Mutating a minibinder against a DinB family protein

The target is a DinB family protein from Actinomycetes.

Target sequence: MPTIAWLTWHIGWWWSVATDHAEGRPARQRTEVGWPGEGATVGWLRDLRAGWLAYLDRLTDADLDAAASFPWPADSGHPVAHLLGWVNAELMKNAAEIGQLRLLRAAQAP

Starting binder: MDDFAEAVISIFYENLGKKDSGLSKKEKVKQFTKKLFDAFEDAFVDDDLEEAFRNLADALADAGFSEEQIRRVLEELDYSLN

All structures here are modelled, and each mutation's effect on binding is computed rather than measured.

Round 1. The binder takes p.Asp2Arg/p.Phe32Lys, replacing a salt bridge partner of target Lys93 and a ring resting on target Asn88. The predicted outcome is a steep decline in binding. The model cannot place this variant reliably, so its contacts are unknown, though arginine could plausibly repel Lys93.

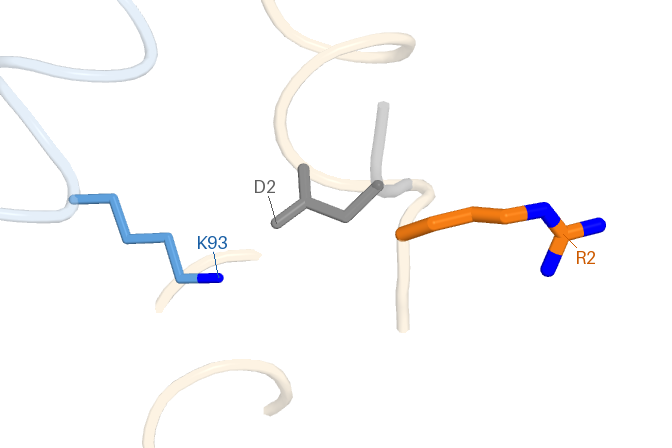
Binder p.Asp2Arg beside Lys93, with the old side chain gray, the new one orange and target residues blue. Throughout, dashed lines are the polar contacts of just the one model drawn; the text goes by what most predictions agree on, which may be fewer bonds.

Round 2. Binder Ile9 lies against target His82, Gly85 and Trp86, and the backbone of binder Ala43 hydrogen-bonds to target Arg102. Once p.Ile9Asp/p.Ala43Gly is introduced, the modelled interaction weakens. Asp9 keeps those neighbors and hydrogen-bonds to His82, while Gly43 makes no lasting contact. Partly burying a charge may be costly, as may loosening a helix with glycine.

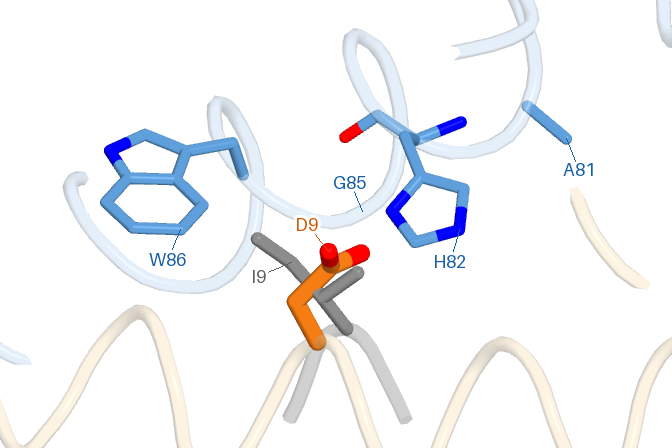
Binder p.Ile9Asp with target Ala81, His82, Gly85 and Trp86.

Round 3. In p.Thr33Ser/p.Leu81Phe, the threonine being replaced touches target Leu53 and Leu56 and hydrogen-bonds to Asn88; the leucine meets target Ala96, Glu97 and Gln100. Set against the starting design, predicted binding is indistinguishable. Ser33 keeps only the hydrogen bond and Phe81 disengages, suggesting that the lost packing contributes little.

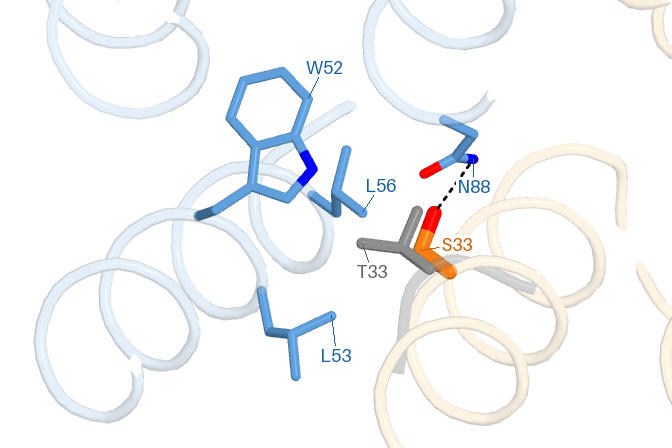
Binder p.Thr33Ser with target Trp52, Leu53, Leu56 and Asn88.

Round 4. Binder Phe4 covers target Ala89, Met92 and Lys93, while binder Ser80 grazes Lys93. The p.Phe4Met/p.Ser80Tyr variant is expected to bind on par with the starting design. Met4 gives up Ala89, and Tyr80 leans on Lys93 and hydrogen-bonds to target Glu97, so loss and gain may cancel.

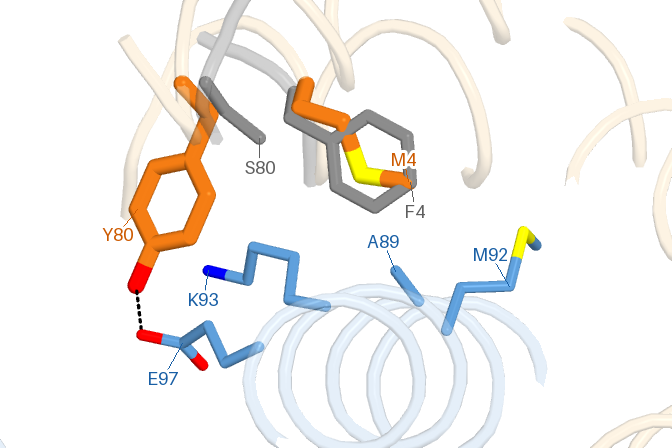
Binder p.Phe4Met/p.Ser80Tyr with target Ala89, Met92, Lys93 and Glu97.

Round 5. The mutations are p.Tyr13Leu/p.Leu81Gln. Binder Tyr13 hydrogen-bonds to target Asp65 and touches Pro79, Ala81 and His82; binder Leu81 sits against target Ala96, Glu97 and Gln100. The computed outcome is no real change. Leu13 retains only Ala81 and His82, and Gln81 keeps its neighbors but loses a backbone hydrogen bond to Gln100. Neither bond appears essential.

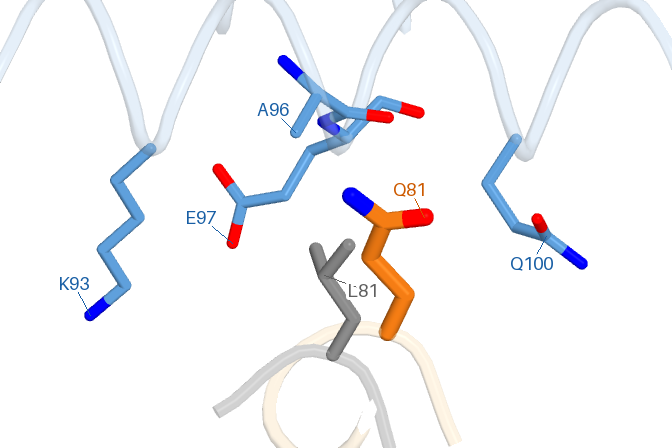
Binder p.Leu81Gln with target Lys93, Ala96, Glu97 and Gln100.

Round 6. Binder Val8 contacts target Ala89 and Met92, and binder Phe44 contacts target Val42 and Ile98. With p.Val8Ile/p.Phe44Leu, the predicted interaction persists essentially unaltered. Ile8 has the same partners, while Leu44 loses Val42 but keeps Ile98 and a backbone hydrogen bond to target Arg102. Both sites seem to tolerate conservative hydrophobic swaps.

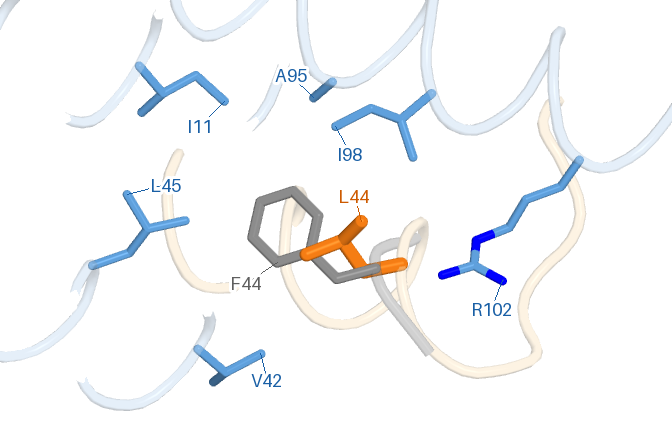
Binder p.Phe44Leu with target Ile11, Val42, Leu45, Ala95, Ile98 and Arg102.

Round 7. Next, p.Thr33Phe/p.Asp47Asn replaces the threonine beside target Leu53, Leu56 and Asn88, and an aspartate paired with target Arg102. Compared with the starting design, predicted binding is superior, and this becomes the best design so far. Phe33 gives up the Asn88 hydrogen bond but reaches target Trp15, Arg49, Trp52 and Leu91 as well as Leu53 and Leu56. Asn47 loses the salt bridge, as does binder Asp38 with Arg49. Filling a largely hydrophobic pocket probably outweighs those losses, although neither mutation is tested alone.

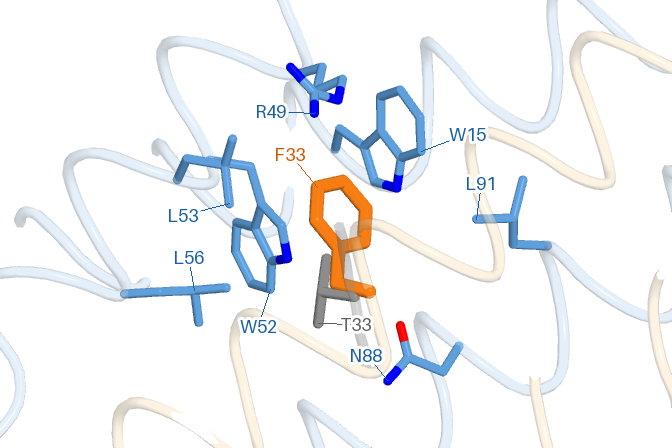
Binder p.Thr33Phe with target Trp15, Arg49, Trp52, Leu53, Leu56, Asn88 and Leu91.

Round 8. Binder Leu16 only brushes target Leu64 and Ala81, as binder Asn47 does target Gly99 and Arg102. The p.Leu16Phe/p.Asn47Phe variant is expected to bind much more weakly than the best design so far. The rings reach Ala81 and Gly99 respectively, while binder Tyr13 loses its bond to target Asp65. These contacts hardly explain so large a drop.

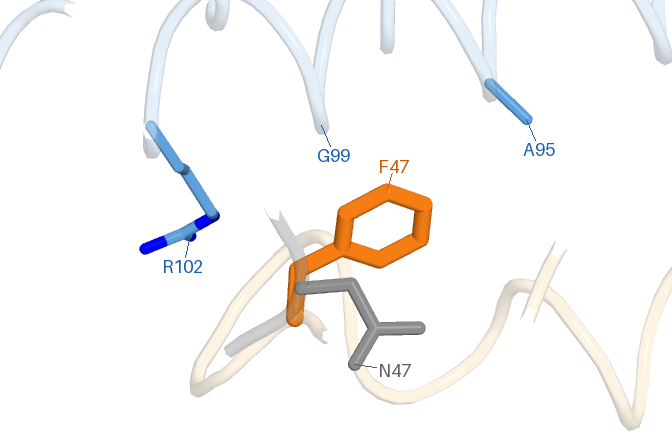
Binder p.Asn47Phe with target Ala95, Gly99 and Arg102.

Round 9. The pair p.Leu16Met/p.Leu77Glu alters the same peripheral Leu16 and a leucine lying on target Lys93 and Ala96. The predicted outcome is a sharp decline. Met16 touches target Ala81, while Glu77 leaves Ala96 and forms no salt bridge with Lys93. Lost hydrophobic cover is a plausible cause, though position 16 has now changed in both this round and the last.

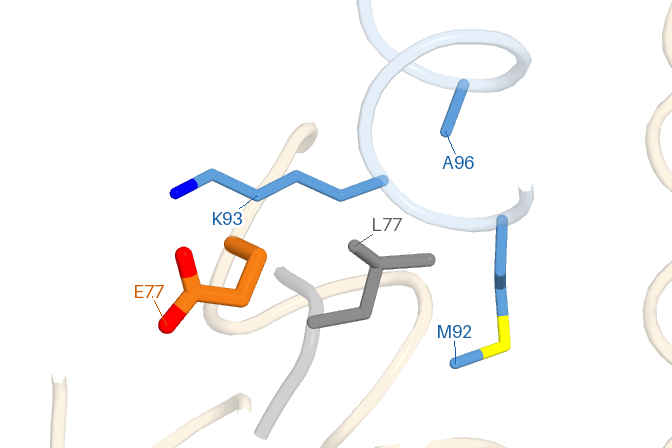
Binder p.Leu77Glu with target Met92, Lys93 and Ala96.

Round 10. Binder Lys25 rests on target Asp61 and Leu64; binder Leu49 meets target Ala96, Gly99 and Gln100, with a backbone hydrogen bond to Gly99. Once p.Lys25Arg/p.Leu49Met is introduced, the modelled interaction weakens. Arg25 forms salt bridges with Asp61 and target Asp65, but Met49 keeps only its packing on Gly99, making it the likelier liability.

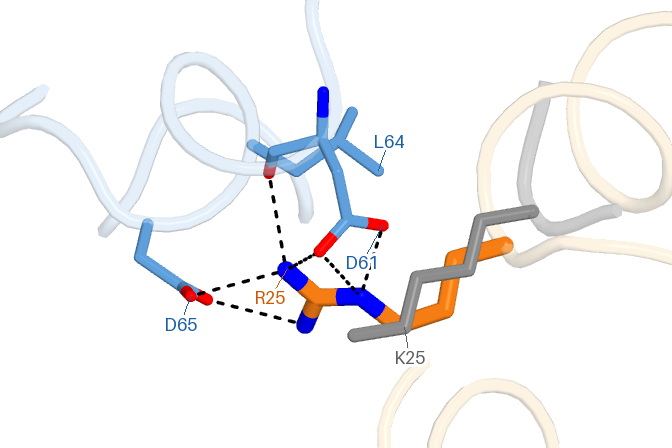
Binder p.Lys25Arg with target Asp61, Leu64 and Asp65.

Round 11. In p.Met1Phe/p.Ser80Asp, the outgoing methionine touches target Trp72 and Trp86, and the serine skims target Lys93. Set against the best design so far, computed binding is inferior. Phe1 lies on target Glu90 and Lys93 instead, and Asp80 remains marginal. Trading tryptophans for charged neighbors may suit a hydrophobic residue poorly.

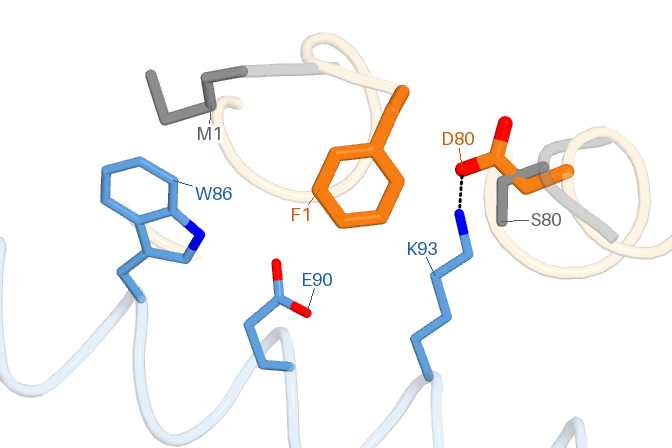
Binder p.Met1Phe/p.Ser80Asp with target Trp86, Glu90 and Lys93, the old binder superposed on the new pose.

Round 12. Binder Val45 and Ser80 are scarcely in contact with target Arg102 and Lys93 respectively. The p.Val45Tyr/p.Ser80Trp variant is predicted to bind more weakly than the best design so far. Tyr45 reaches target Val42, and Trp80 lies on Lys93 and hydrogen-bonds to target Glu97. The cost may lie elsewhere: binder Asp2 approaches the like-charged target Glu90, and binder Phe44 and Leu60 lose packing.

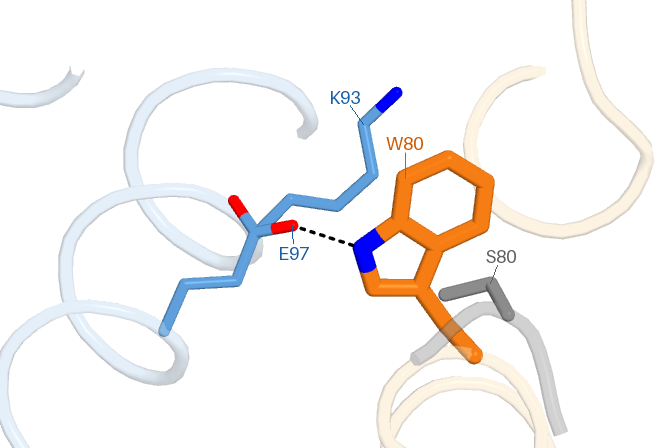
Binder p.Ser80Trp with target Lys93 and Glu97.

Round 13. The mutations are p.Ile9Tyr/p.Lys30Phe. Binder Ile9 contacts target Trp72, His82, Gly85 and Trp86, while binder Lys30 touches target Leu56 and pairs with Asp57. The predicted outcome is a large decline. Tyr9 retains only His82, and Phe30 hardly engages the target. Losing the salt bridge beside an acidic surface could matter, as could the lost packing at position 9.

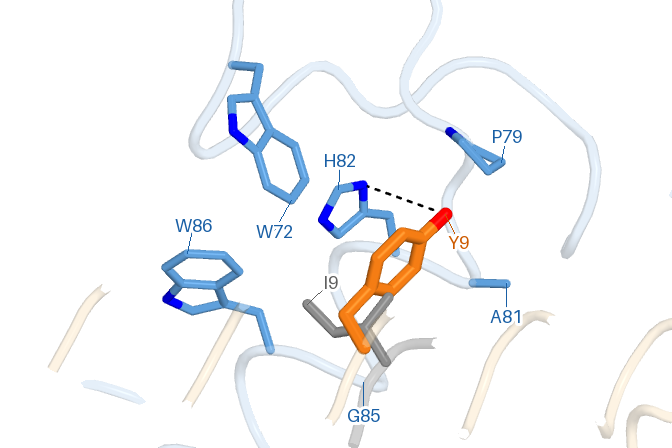
Binder p.Ile9Tyr with target Trp72, Pro79, Ala81, His82, Gly85 and Trp86.

Round 14. Binder Val45 sits at the fringe of target Arg102, and the binder's own Leu56 touches target Met92. Once p.Val45Tyr/p.Leu56Phe is introduced, the predicted interaction strengthens, and both mutations are carried forward. Tyr45 meets target Val42, while Phe56 spreads across target Met92, Ala95 and Ala96. Small alanines probably leave room for a ring. Since Tyr45 also appeared in the weaker round 12 variant, Phe56 is the likelier contributor.

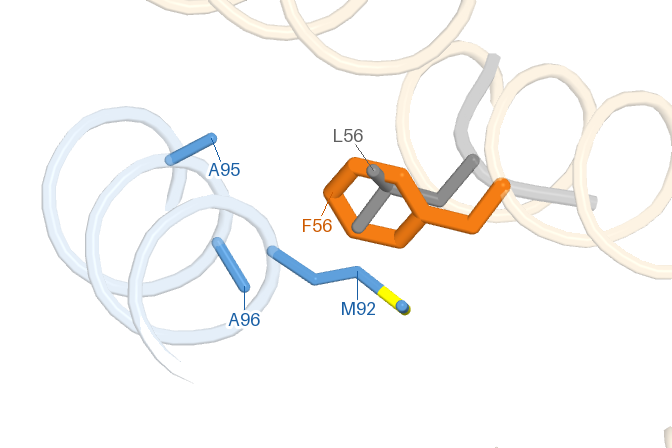
Binder p.Leu56Phe with target Met92, Ala95 and Ala96.

Round 15. Now p.Asn47Tyr/p.Phe56Ile replaces that ring and the asparagine resting on target Arg102. Against the best design so far, modelled binding is inferior. Ile56 reaches only target Met92, as leucine did, and Tyr47 makes only glancing contact. This fits a preference for a ring at 56, though position 47 may share the blame.

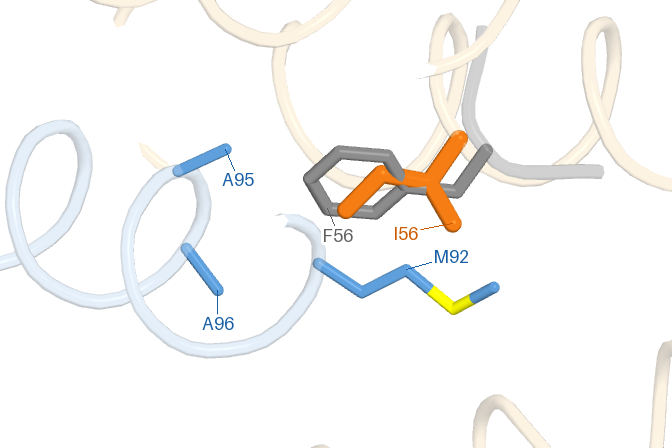
Binder p.Phe56Ile with target Met92, Ala95 and Ala96.

Round 16. Binder Lys25 lies on target Asp61 and Leu64, and binder Leu36 on target Asn88, Leu91 and Met92. The p.Lys25Arg/p.Leu36Thr variant is expected to bind more strongly than the best design so far, and replaces it. Thr36 keeps the same neighbors. Arg25 bridges Asp61 and target Asp65 and hydrogen-bonds to the Asp61 backbone. Its broad guanidinium group probably suits this acidic pair, but it made the same bonds in round 10, so the accompanying mutation evidently matters.

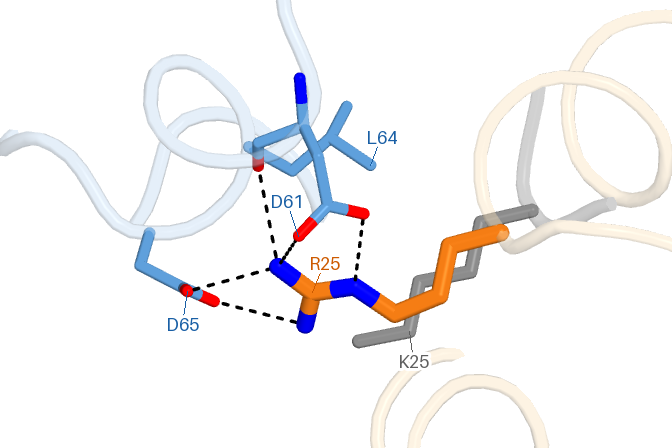
Binder p.Lys25Arg with target Asp61, Leu64 and Asp65.

Round 17. The pair p.Asp2Glu/p.Ile9Tyr alters the salt bridge partner of target Lys93 and the isoleucine against target Trp72, His82, Gly85 and Trp86. The predicted outcome is no appreciable change. Glu2 holds no steady contact, while Tyr9 keeps all those neighbors and adds target His78. Tyrosine can apparently fit here, which shifts suspicion for round 13 toward p.Lys30Phe.

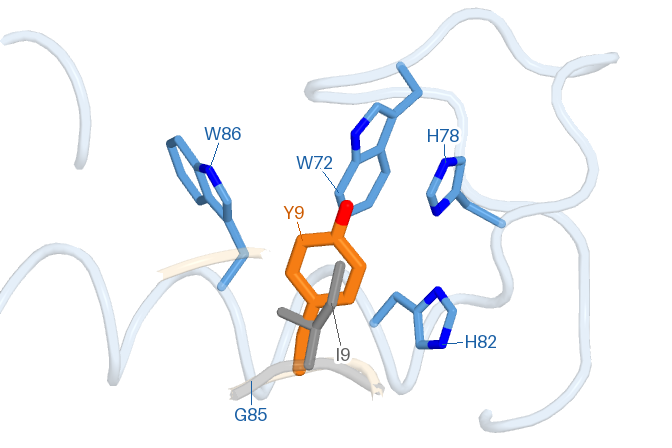
Binder p.Ile9Tyr with target Trp72, His78, His82, Gly85 and Trp86.

Round 18. Binder Phe32 covers target Asn88 and Met92, and binder Asn47 touches target Arg102. Once p.Phe32Tyr/p.Asn47Ala is introduced, the computed interaction weakens greatly. Both positions keep their partners, and the Tyr32 backbone adds a hydrogen bond to Asn88, so their contacts do not account for the result. A buried hydroxyl or a disturbed binder loop is conceivable.

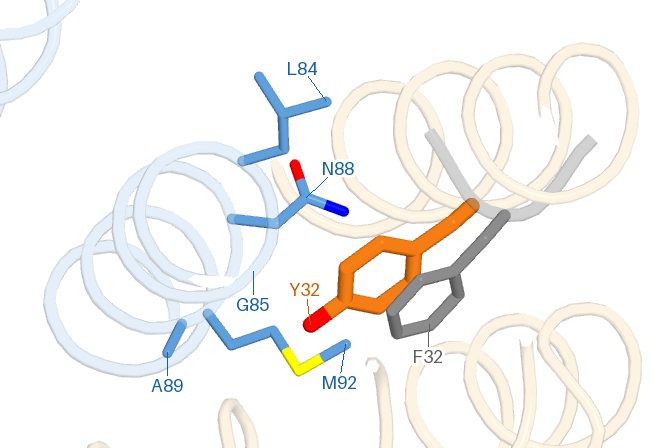
Binder p.Phe32Tyr with target Leu84, Gly85, Asn88, Ala89 and Met92.

Round 19. In p.Arg25Asn/p.Leu60Met, the outgoing arginine bridges target Asp61 and Asp65, and the leucine rests on target Met92. Set against the best design so far, predicted binding is far inferior. Asn25 merely touches Asp61, Met60 pulls back from Met92, and binder Phe37 loses target Leu45 and Arg46. A short, neutral side chain presumably cannot serve the acidic pair, though both mutations may contribute.

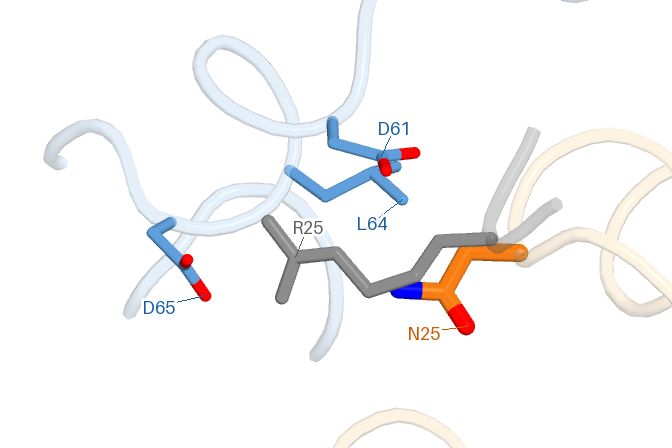
Binder p.Arg25Asn with target Asp61, Leu64 and Asp65.

The best design overall comes from round 16 and carries p.Lys25Arg/p.Thr33Phe/p.Leu36Thr/p.Val45Tyr/p.Asp47Asn/p.Leu56Phe. It is predicted to bind far better than the start, with a confidently modelled interface.

Final binder: MDDFAEAVISIFYENLGKKDSGLSRKEKVKQFFKKTFDAFEDAFYDNDLEEAFRNFADALADAGFSEEQIRRVLEELDYSLN

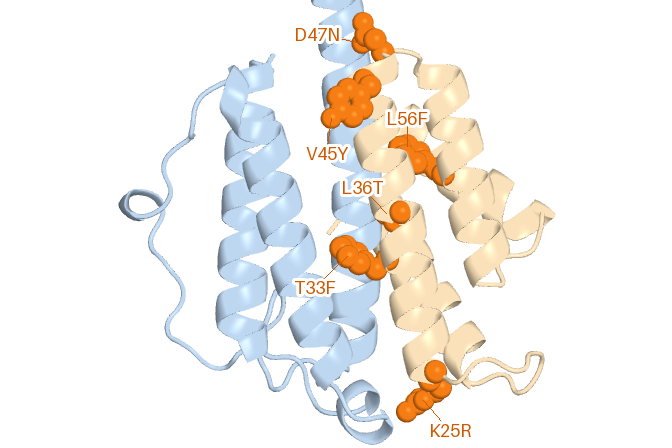
The final complex, with the target pale blue, the binder pale orange and side chains that differ from the start as orange spheres.

The predictions favor a hydrophobic center built on the binder's second helix. Phe33 fills the pocket around target Trp15, Trp52 and Leu56, while binder Phe37, Phe40 and Phe44 cover target Leu45 and its surroundings. Around target Met92, they favor phenylalanine at binder positions 32 and 56, although Phe56 no longer reaches the alanines in the final model; threonine suffices at 36. Isoleucine or tyrosine at 9 suits target Trp72 and Trp86.

At the rim, they favor long, positive side chains: binder Arg25 for target Asp61 and Asp65, and binder Lys30 for target Asp57. Binder positions 4, 8, 13, 44 and 81 tolerate the swaps tried.

The predictions argue against acids at binder positions 9 and 77, losing the positive charge at 25 or 30, and replacing Phe32, Asn47, Leu16 or Leu49. Because mutations always came in pairs, each of these attributions remains an inference.